The target is a polymerase nucleotidyl transferase domain-containing protein from Roseiflexus, possibly just one domain of it.

Target sequence: MADADGPGAGAPLRVPQGMTPEQFRSFASAVRNGAGHLGSDIRVQGSRTAGTARPDSDIDIAIRVSPERFNQLIRERFGTPNPGSAKEHTMLHALEERFGYPVDISVIREGGPFDRGPWVPLPNE

The binding site spans helices bearing Leu38, Ile74, Arg77, Glu88 and Glu96, strand residues from Val103 to Arg109, and loops bearing Phe78, Pro113 and Phe114.

The binder is a nanobody with three binding loops, CDR1 to CDR3. Numbering runs sequentially along each chain and follows no antibody scheme.

Starting binder: QVQLVESGGGLVQAGGSLRLSCAASGSIFFFSPMGWYRQAPGKQRELVAAITSGGRTIYADSVKGRFTLSRDNAKNTVYLQMNSLKPEDTAVYYCNVLGADDYWGQGTQVTVSS

Predicted starting complex, target first:
Amino acid sequence: MADADGPGAGAPLRVPQGMTPEQFRSFASAVRNGAGHLGSDIRVQGSRTAGTARPDSDIDIAIRVSPERFNQLIRERFGTPNPGSAKEHTMLHALEERFGYPVDISVIREGGPFDRGPWVPLPNE
Amino acid sequence: QVQLVESGGGLVQAGGSLRLSCAASGSIFFFSPMGWYRQAPGKQRELVAAITSGGRTIYADSVKGRFTLSRDNAKNTVYLQMNSLKPEDTAVYYCNVLGADDYWGQGTQVTVSS
Repeated sequence: MADADGPGAGAPLRVPQGMTPEQFRSFASAVRNGAGHLGSDIRVQGSRTAGTARPDSDIDIAIRVSPERFNQLIRERFGTPNPGSAKEHTMLHALEERFGYPVDISVIREGGPFDRGPWVPLPNE
Repeated sequence: QVQLVESGGGLVQAGGSLRLSCAASGSIFFFSPMGWYRQAPGKQRELVAAITSGGRTIYADSVKGRFTLSRDNAKNTVYLQMNSLKPEDTAVYYCNVLGADDYWGQGTQVTVSS
């Protein structure tokens, strides 16, 4: 299998640019601990998977969910005073401090405009 | 349900600029992507631009290079900066959370004169 191939046109990096495999496993564990309750199909997208990142580029995390789950998440949080915002901000800040990059997390809908490559799966465990 | 309020539309001469704002009247899902759509008379509503909570953007080909979408997550607000406006940009503009097809605000009218 050639899945471990290095960077190249059209082939995503298996480990995001700027991380060792050990760092990536630690990062994945932290992300799943903080955001895994939203969905299990978690992907790294963007420049760090395409091999085009600058040293200060963020790391883009997408949590891909079914359309039904996406609507459920929206409805659960409708109309309440921003009750998750402080928690989410704290989690993202902690990840950036620990790993040295800004971390972006987005929930995306299966089949939506952001459901596109290149990407690699965030490791389990 | 989300109540979304669009503002910033108006009448402008071709070549001009407008900045649209969209604010939620309540909480929205922090990590959800948002977008701007537009609908001209007799046409179907179309996606103009979308932005993830992390700031990644996509644009319709007809507006690339002219429109810039940005997001302020602390205020639950998205902004559409529209430059180099053309008469074909005339439409009612709506914002929404992507995938929330049953949640639409009143929209804001943009009219671009020759």

All structures and outcomes here are computed, not measured, and come from assessing the interface of predicted complexes. Each design is made from, and compared with, the best design so far.

## Design 1: position 31

What does Phe31Val do in the binder's CDR1?

Result: Predicted affinity is lower. Phe31 packs against the target's Leu38, Glu88, Met91, Ile105 and Ser106. Valine keeps only the backbone hydrogen bond to target Val107. It is hydrophobic too, but probably too short to fill the ring's place.

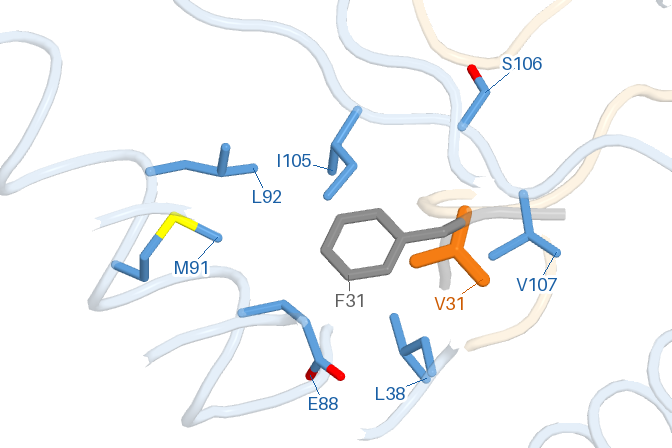
Phe31Val near target Leu38, Met91 and Val107, with the old side chain gray, the new one orange and target residues blue. The close-ups each come from a single predicted structure, whose polar contacts are dashed; the description keeps to bonds found in a majority of the models.

## Design 2: positions 54 and 58

How does the binder take Gly54Ser together with Ile58Gly, both in CDR2?

Result: Predicted affinity is much lower, and the complex cannot be modelled reliably. Previously, the Gly54 backbone hydrogen-bonds to target Ser106, and Ile58 lies against target Pro113 and Phe114. Losing isoleucine's hydrophobic surface could be costly, but the edits cannot be judged separately.

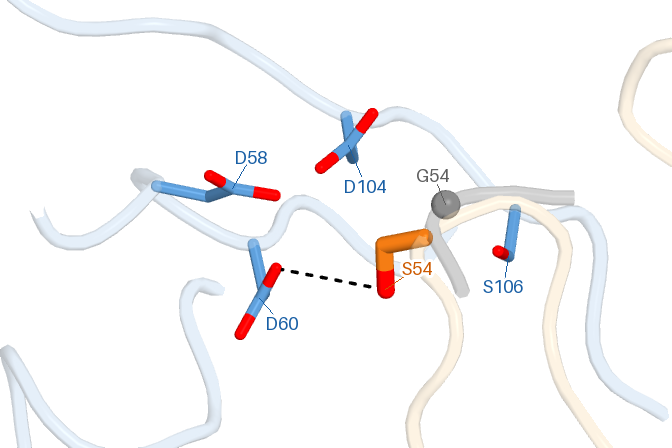
Gly54Ser beside target Asp104 and Ser106.

## Design 3: positions 31 and 52

What if Phe31Thr in CDR1 is paired with Thr52Asn in CDR2?

Result: The pair lowers predicted affinity. Threonine, like valine, keeps the backbone bond to target Val107 but loses the ring's packing. Asn52 still touches target Phe114 but gives up Ser106. The short side chain at 31 could explain the drop, though asparagine's share is unknown.

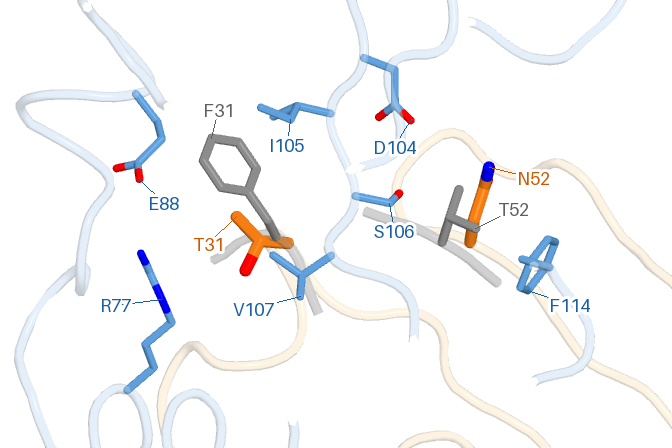
Phe31Thr and Thr52Asn near target Ser106, Val107 and Phe114.

## Design 4: positions 27 and 51

What follows from Ser27Arg in CDR1 with Ile51Tyr in CDR2?

Result: Predicted affinity is lower, and the binder sits in a different pose. Ser27 hydrogen-bonds to the backbone of target Thr80, whereas Arg27 lies against target Ser106, Ile108 and Phe114. Position 51 moves from grazing target Phe114 to packing on Pro81. These bulkier residues may not suit the original arrangement together.

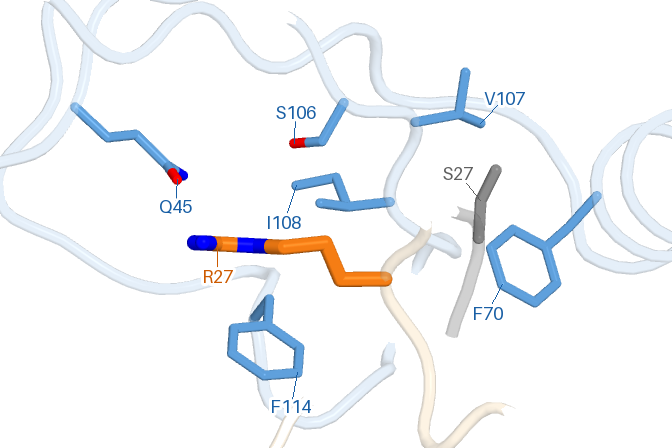
Ser27Arg near target Ser106, Ile108 and Phe114, with the old binder laid onto the new pose.

## Design 5: position 33

How does Pro33Phe fare in CDR1?

Result: This design has lower predicted affinity. Proline rests on the target's Phe70 and Phe114. Phenylalanine keeps Phe114 and trades Phe70 for Val107 and Ile108, while binder Phe29 loses target Leu38. The contacts do not clearly explain the drop, but proline restricts the backbone and may help shape the loop.

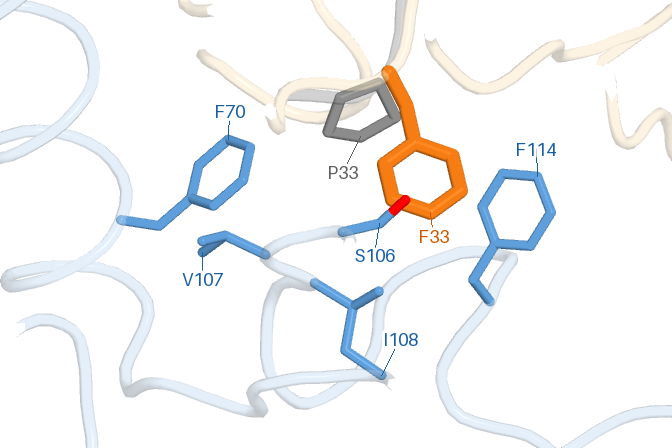
Pro33Phe among target Phe70, Val107, Ile108 and Phe114.

## Design 6: positions 29 and 33

And if Pro33Phe comes with Phe29Arg, also in CDR1?

Result: Predicted affinity is far lower, with no trustworthy pose. Before the edits, Phe29 packs against target Leu38, Arg77 and Val107. Since Pro33Phe alone costs less, arginine probably adds to the loss, perhaps by bringing positive charge to a largely hydrophobic spot beside another arginine.

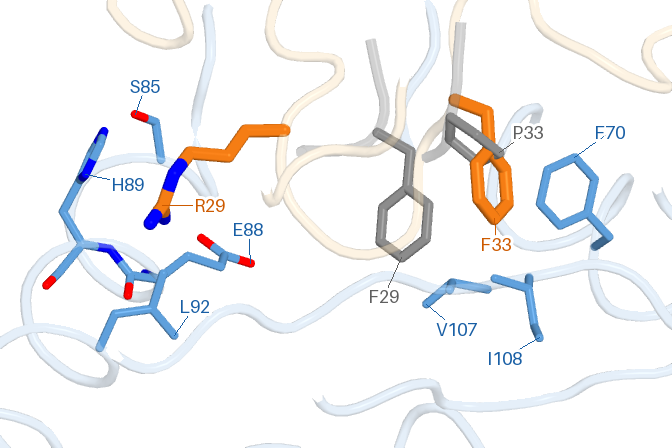
Phe29Arg and Pro33Phe near target Phe70, Glu88 and Val107, with the variant laid onto the earlier design's pose.

## Design 7: position 98

What happens with Leu98Lys in CDR3?

Result: Much lower affinity is predicted. Leucine packs against the target's Pro113 and Phe114. Lysine keeps Pro113, loses Phe114 and brings its positive charge close to target Arg109. Lost hydrophobic contact and charge repulsion probably compound each other.

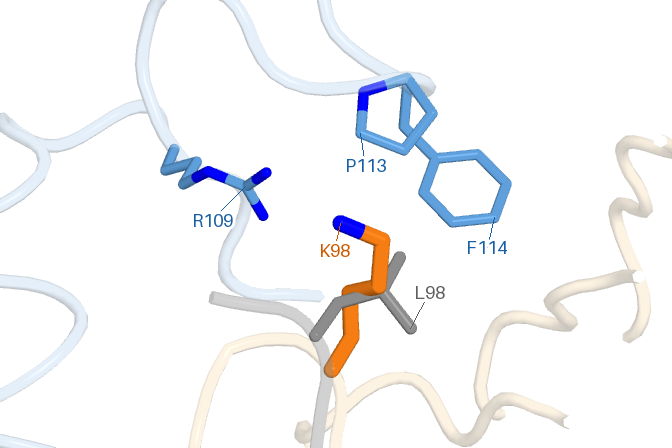
Leu98Lys beside target Arg109, Pro113 and Phe114.

## Design 8: position 51

What is the effect of Ile51Val in CDR2?

Result: Predicted affinity is about the same, so Ile51 stays. Either residue only brushes target Phe114, which suggests that trimming a methyl group here removes little from the interface. A new hydrogen bond from binder Thr52 to target Asp104 brings no evident gain.

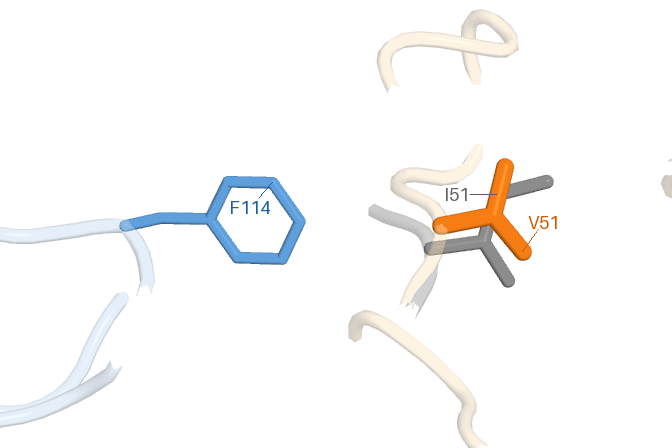
Ile51Val near target Phe114.

## Design 9: position 29

How does CDR1 respond to Phe29Ser?

Result: The edit leaves predicted affinity lower. Serine still touches target Arg77 but loses Leu38 and Val107. A small polar side chain apparently cannot replace the hydrophobic cover that phenylalanine gives them.

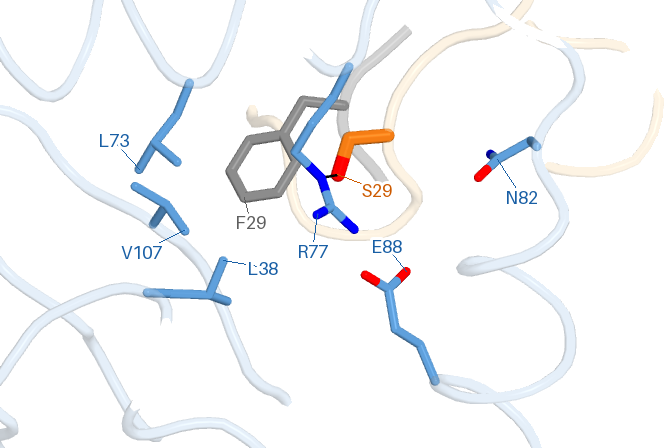
Phe29Ser near target Leu38, Arg77 and Val107.

## Design 10: positions 56 and 103

What about Arg56Tyr in CDR2 with Tyr103Ser in CDR3?

Result: Together they give lower predicted affinity. Arg56 hydrogen-bonds to target Gln45 but sits near the like-charged Arg116. Tyrosine removes both the bond and the repulsion, and packs on target Phe114. Meanwhile Ser103 hardly reaches target Phe78, which Tyr103 packs against. Either lost contact could be responsible.

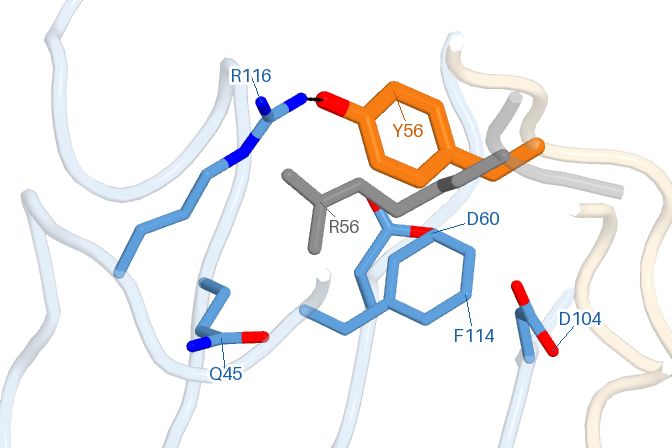
Arg56Tyr near target Gln45, Phe114 and Arg116.

## Design 11: position 99

What does Gly99Asp do in CDR3?

Result: Predicted affinity is essentially unchanged, and Gly99 stays. Glycine only grazes the target's Phe70, Asn71 and Arg109, while aspartate packs against Arg109 and forms a salt bridge with it. The cost of stripping water from the charges may cancel their attraction.

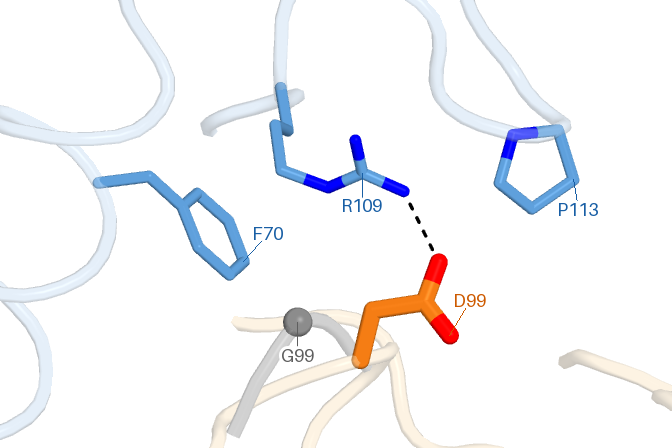
Gly99Asp near target Phe70, Arg109 and Pro113.

## Design 12: position 50

Where does Ala50Gly in CDR2 lead?

Result: There is little change in predicted affinity, so Ala50 remains. Without the methyl group, packing on target Phe114 fades to a light touch. Polar contacts shift elsewhere, including a new salt bridge from binder Arg56 to target Asp60, and may offset that loss.

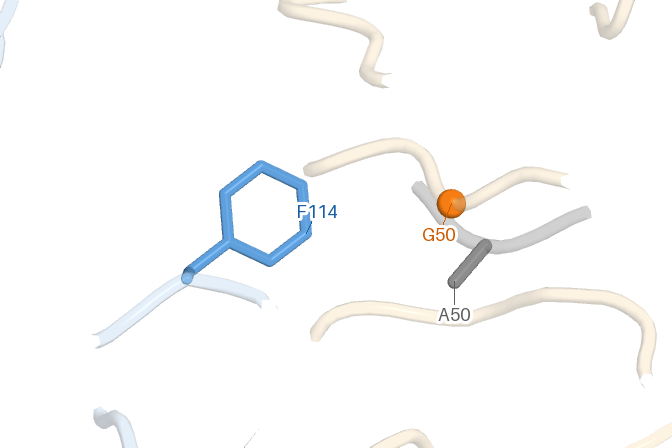
Ala50Gly beside target Phe114.

## Design 13: position 53

How does Ser53Ile fare in CDR2?

Result: Predicted affinity holds about level, and the edit is not kept. Serine hydrogen-bonds to target Ser106 and the Ile105 backbone, while isoleucine merely skims Asp104 and Ile105. Serine's bonds seem dispensable, perhaps because binder Thr52 now bonds to target Asp104.

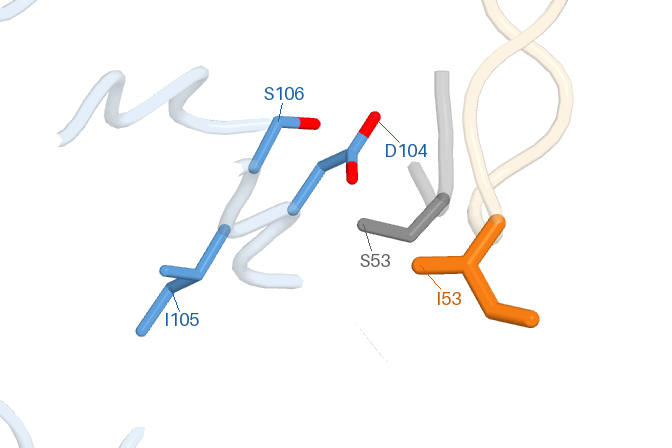
Ser53Ile near target Asp104, Ile105 and Ser106.

## Design 14: position 53

And Ser53Arg, at the same CDR2 position?

Result: Predicted affinity is higher, making this the best design so far. Arginine gives up serine's hydrogen bonds and only lightly touches target His89 and Asp104. Binder Thr52 and the Gly54 backbone now bond to Asp104, but they also do so with Gly99Asp, without benefit. The contacts therefore leave the gain unexplained, although longer-range attraction to nearby acidic residues is plausible.

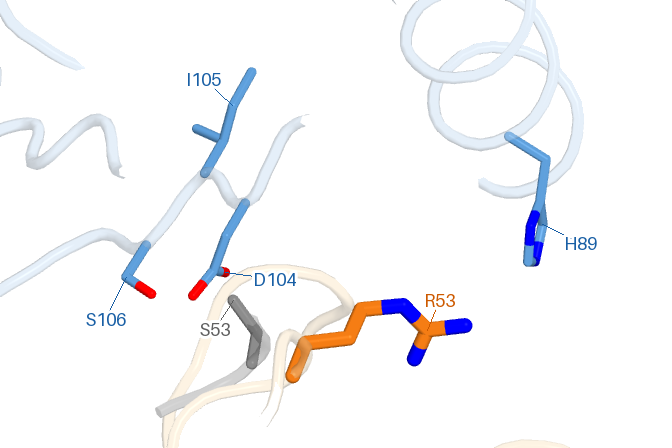
Ser53Arg near target His89 and Asp104.

## Design 15: position 27

With Arg53 in place, what does Ser27Tyr do in CDR1?

Result: Predicted affinity barely moves, and Ser27 is retained. In this background, both residues make a backbone-to-backbone hydrogen bond with target Gly79. That bond needs no particular side chain, and the ring finds no packing of its own.

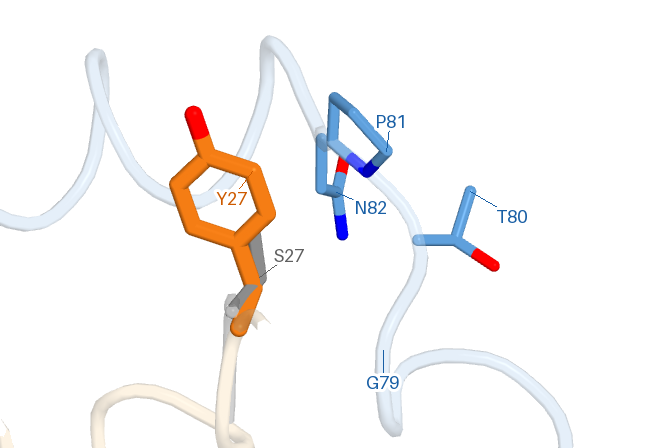
Ser27Tyr beside target Gly79, Thr80, Pro81 and Asn82.

## Design 16: position 98

What happens with Leu98Val in CDR3?

Result: Higher affinity is predicted, and Val98 joins Arg53 in the best design so far. Valine keeps leucine's packing on target Pro113 and Phe114. Elsewhere, binder Asp101 gains a salt bridge with target Arg109, and binder Tyr103 reaches target Ile74. The shorter side chain may let CDR3 settle more favorably while keeping this spot nonpolar.

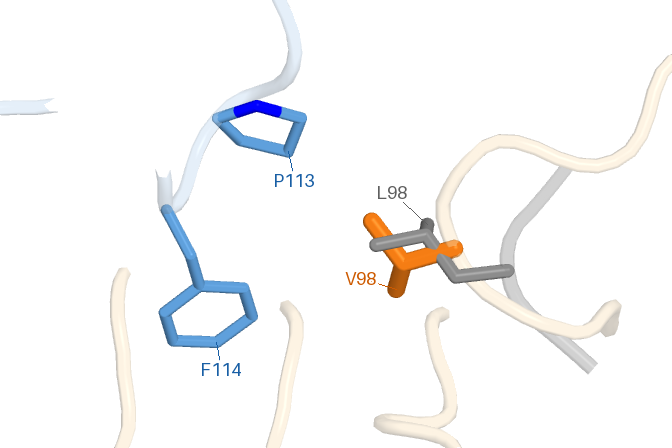
Leu98Val against target Pro113 and Phe114.

## Design 17: positions 29 and 54

What comes of Phe29Leu in CDR1 with Gly54Lys in CDR2?

Result: Predicted affinity is higher, and both edits are carried into the best design so far. Leucine loses target Leu38 but keeps Ile74, Arg77 and Val107, so position 29 remains a hydrophobic contact. Lysine preserves the backbone bond to target Asp104, packs along Val103 and Asp104, and forms a salt bridge with Glu96. Its long chain and charged tip appear well matched to that surface, though neither edit can be credited alone.

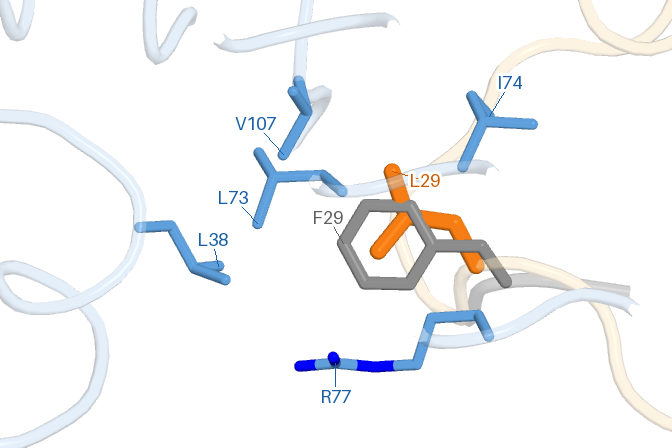
Phe29Leu among target Leu38, Ile74, Arg77 and Val107.

## Design 18: positions 54 and 98

What if Lys54Gly restores the CDR2 glycine while Val98Glu changes CDR3?

Result: The combination has lower predicted affinity. Glycine keeps the backbone bond to target Asp104 but loses lysine's packing and its salt bridge with Glu96. Glutamate pairs with target Arg109 and still touches Pro113, but, like lysine at 98, it loses Phe114. The new salt bridge does not appear to cover the combined losses.

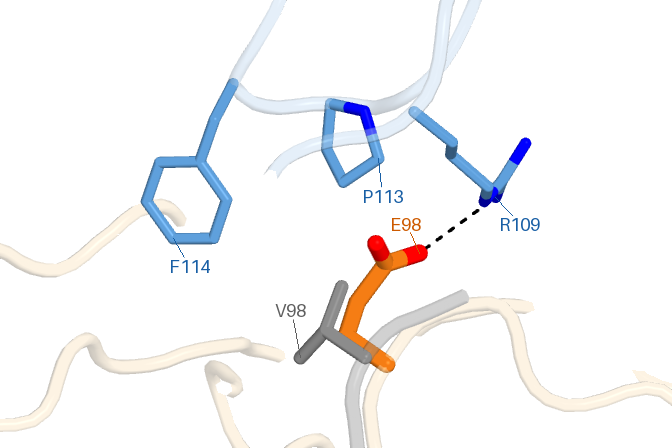
Val98Glu beside target Arg109, Pro113 and Phe114.

## Design 19: position 29

How does the binder take Leu29Glu in CDR1?

Result: Predicted affinity is lower. Leucine packs on target Ile74, Arg77 and Val107. Glutamate instead lies against target Glu88, His89 and Leu92, hydrogen-bonding to His89 and, through its backbone, to Arg77. Binder Phe30 and Phe31 change partners too. The charge seems to turn away from the hydrophobic patch and rearrange the loop.

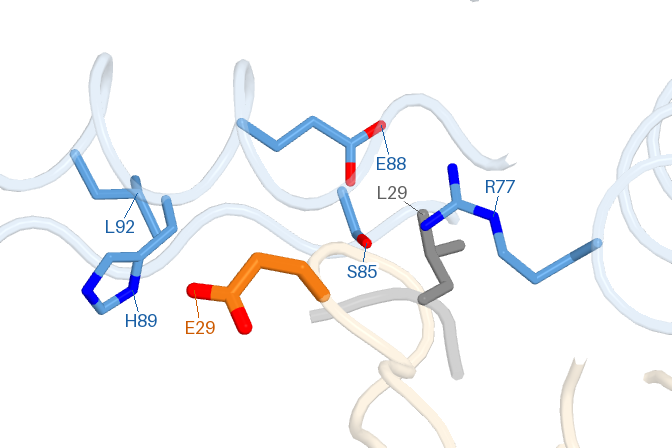
Leu29Glu near target Arg77, Glu88 and His89, with the old binder laid onto the new pose.

## What this target wants

The best overall is design 17, which carries Phe29Leu, Ser53Arg, Gly54Lys and Leu98Val. Its predicted affinity is much higher than the starting binder's, and its interface is modelled with confidence.

Final binder: QVQLVESGGGLVQAGGSLRLSCAASGSILFFSPMGWYRQAPGKQRELVAAITRKGRTIYADSVKGRFTLSRDNAKNTVYLQMNSLKPEDTAVYYCNVVGADDYWGQGTQVTVSS

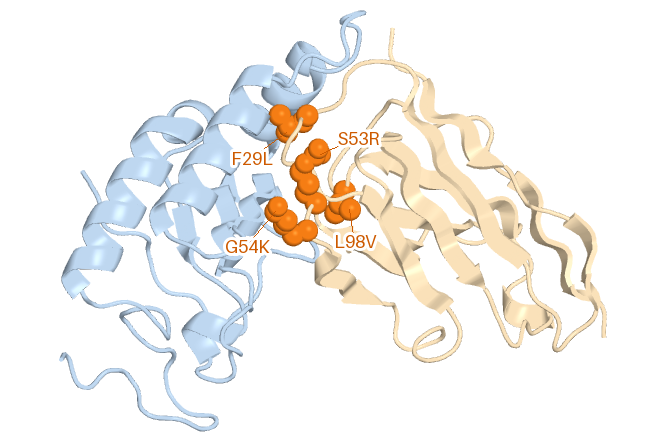
The whole final complex, with the target pale blue, the binder pale orange and side chains that differ from the start as orange spheres.

In CDR1, the predictions favor phenylalanine at 31 against target Leu38, Met91 and Ile105, a hydrophobic residue such as leucine at 29 against target Ile74 and Val107, and proline at 33.

Around the target's Pro113 and Phe114, they favor nonpolar side chains, with valine preferred to leucine at binder position 98. Binder Ile58 shares this patch and Tyr103 covers target Ile74 and Phe78, though both are changed only in paired edits.

In CDR2, they favor arginine at 53 and, as part of a pair, lysine at 54, near the target's Asp104 and Glu96. Binder positions 27, 50, 51 and 99 each tolerate a substitution without predicted gain.

The predictions argue against short side chains at 31, small polar or charged ones at 29, and charge at 98, especially a positive one beside target Arg109. A new salt bridge does not guarantee higher predicted affinity, and the favored designs add polar contacts while keeping the main hydrophobic patches covered.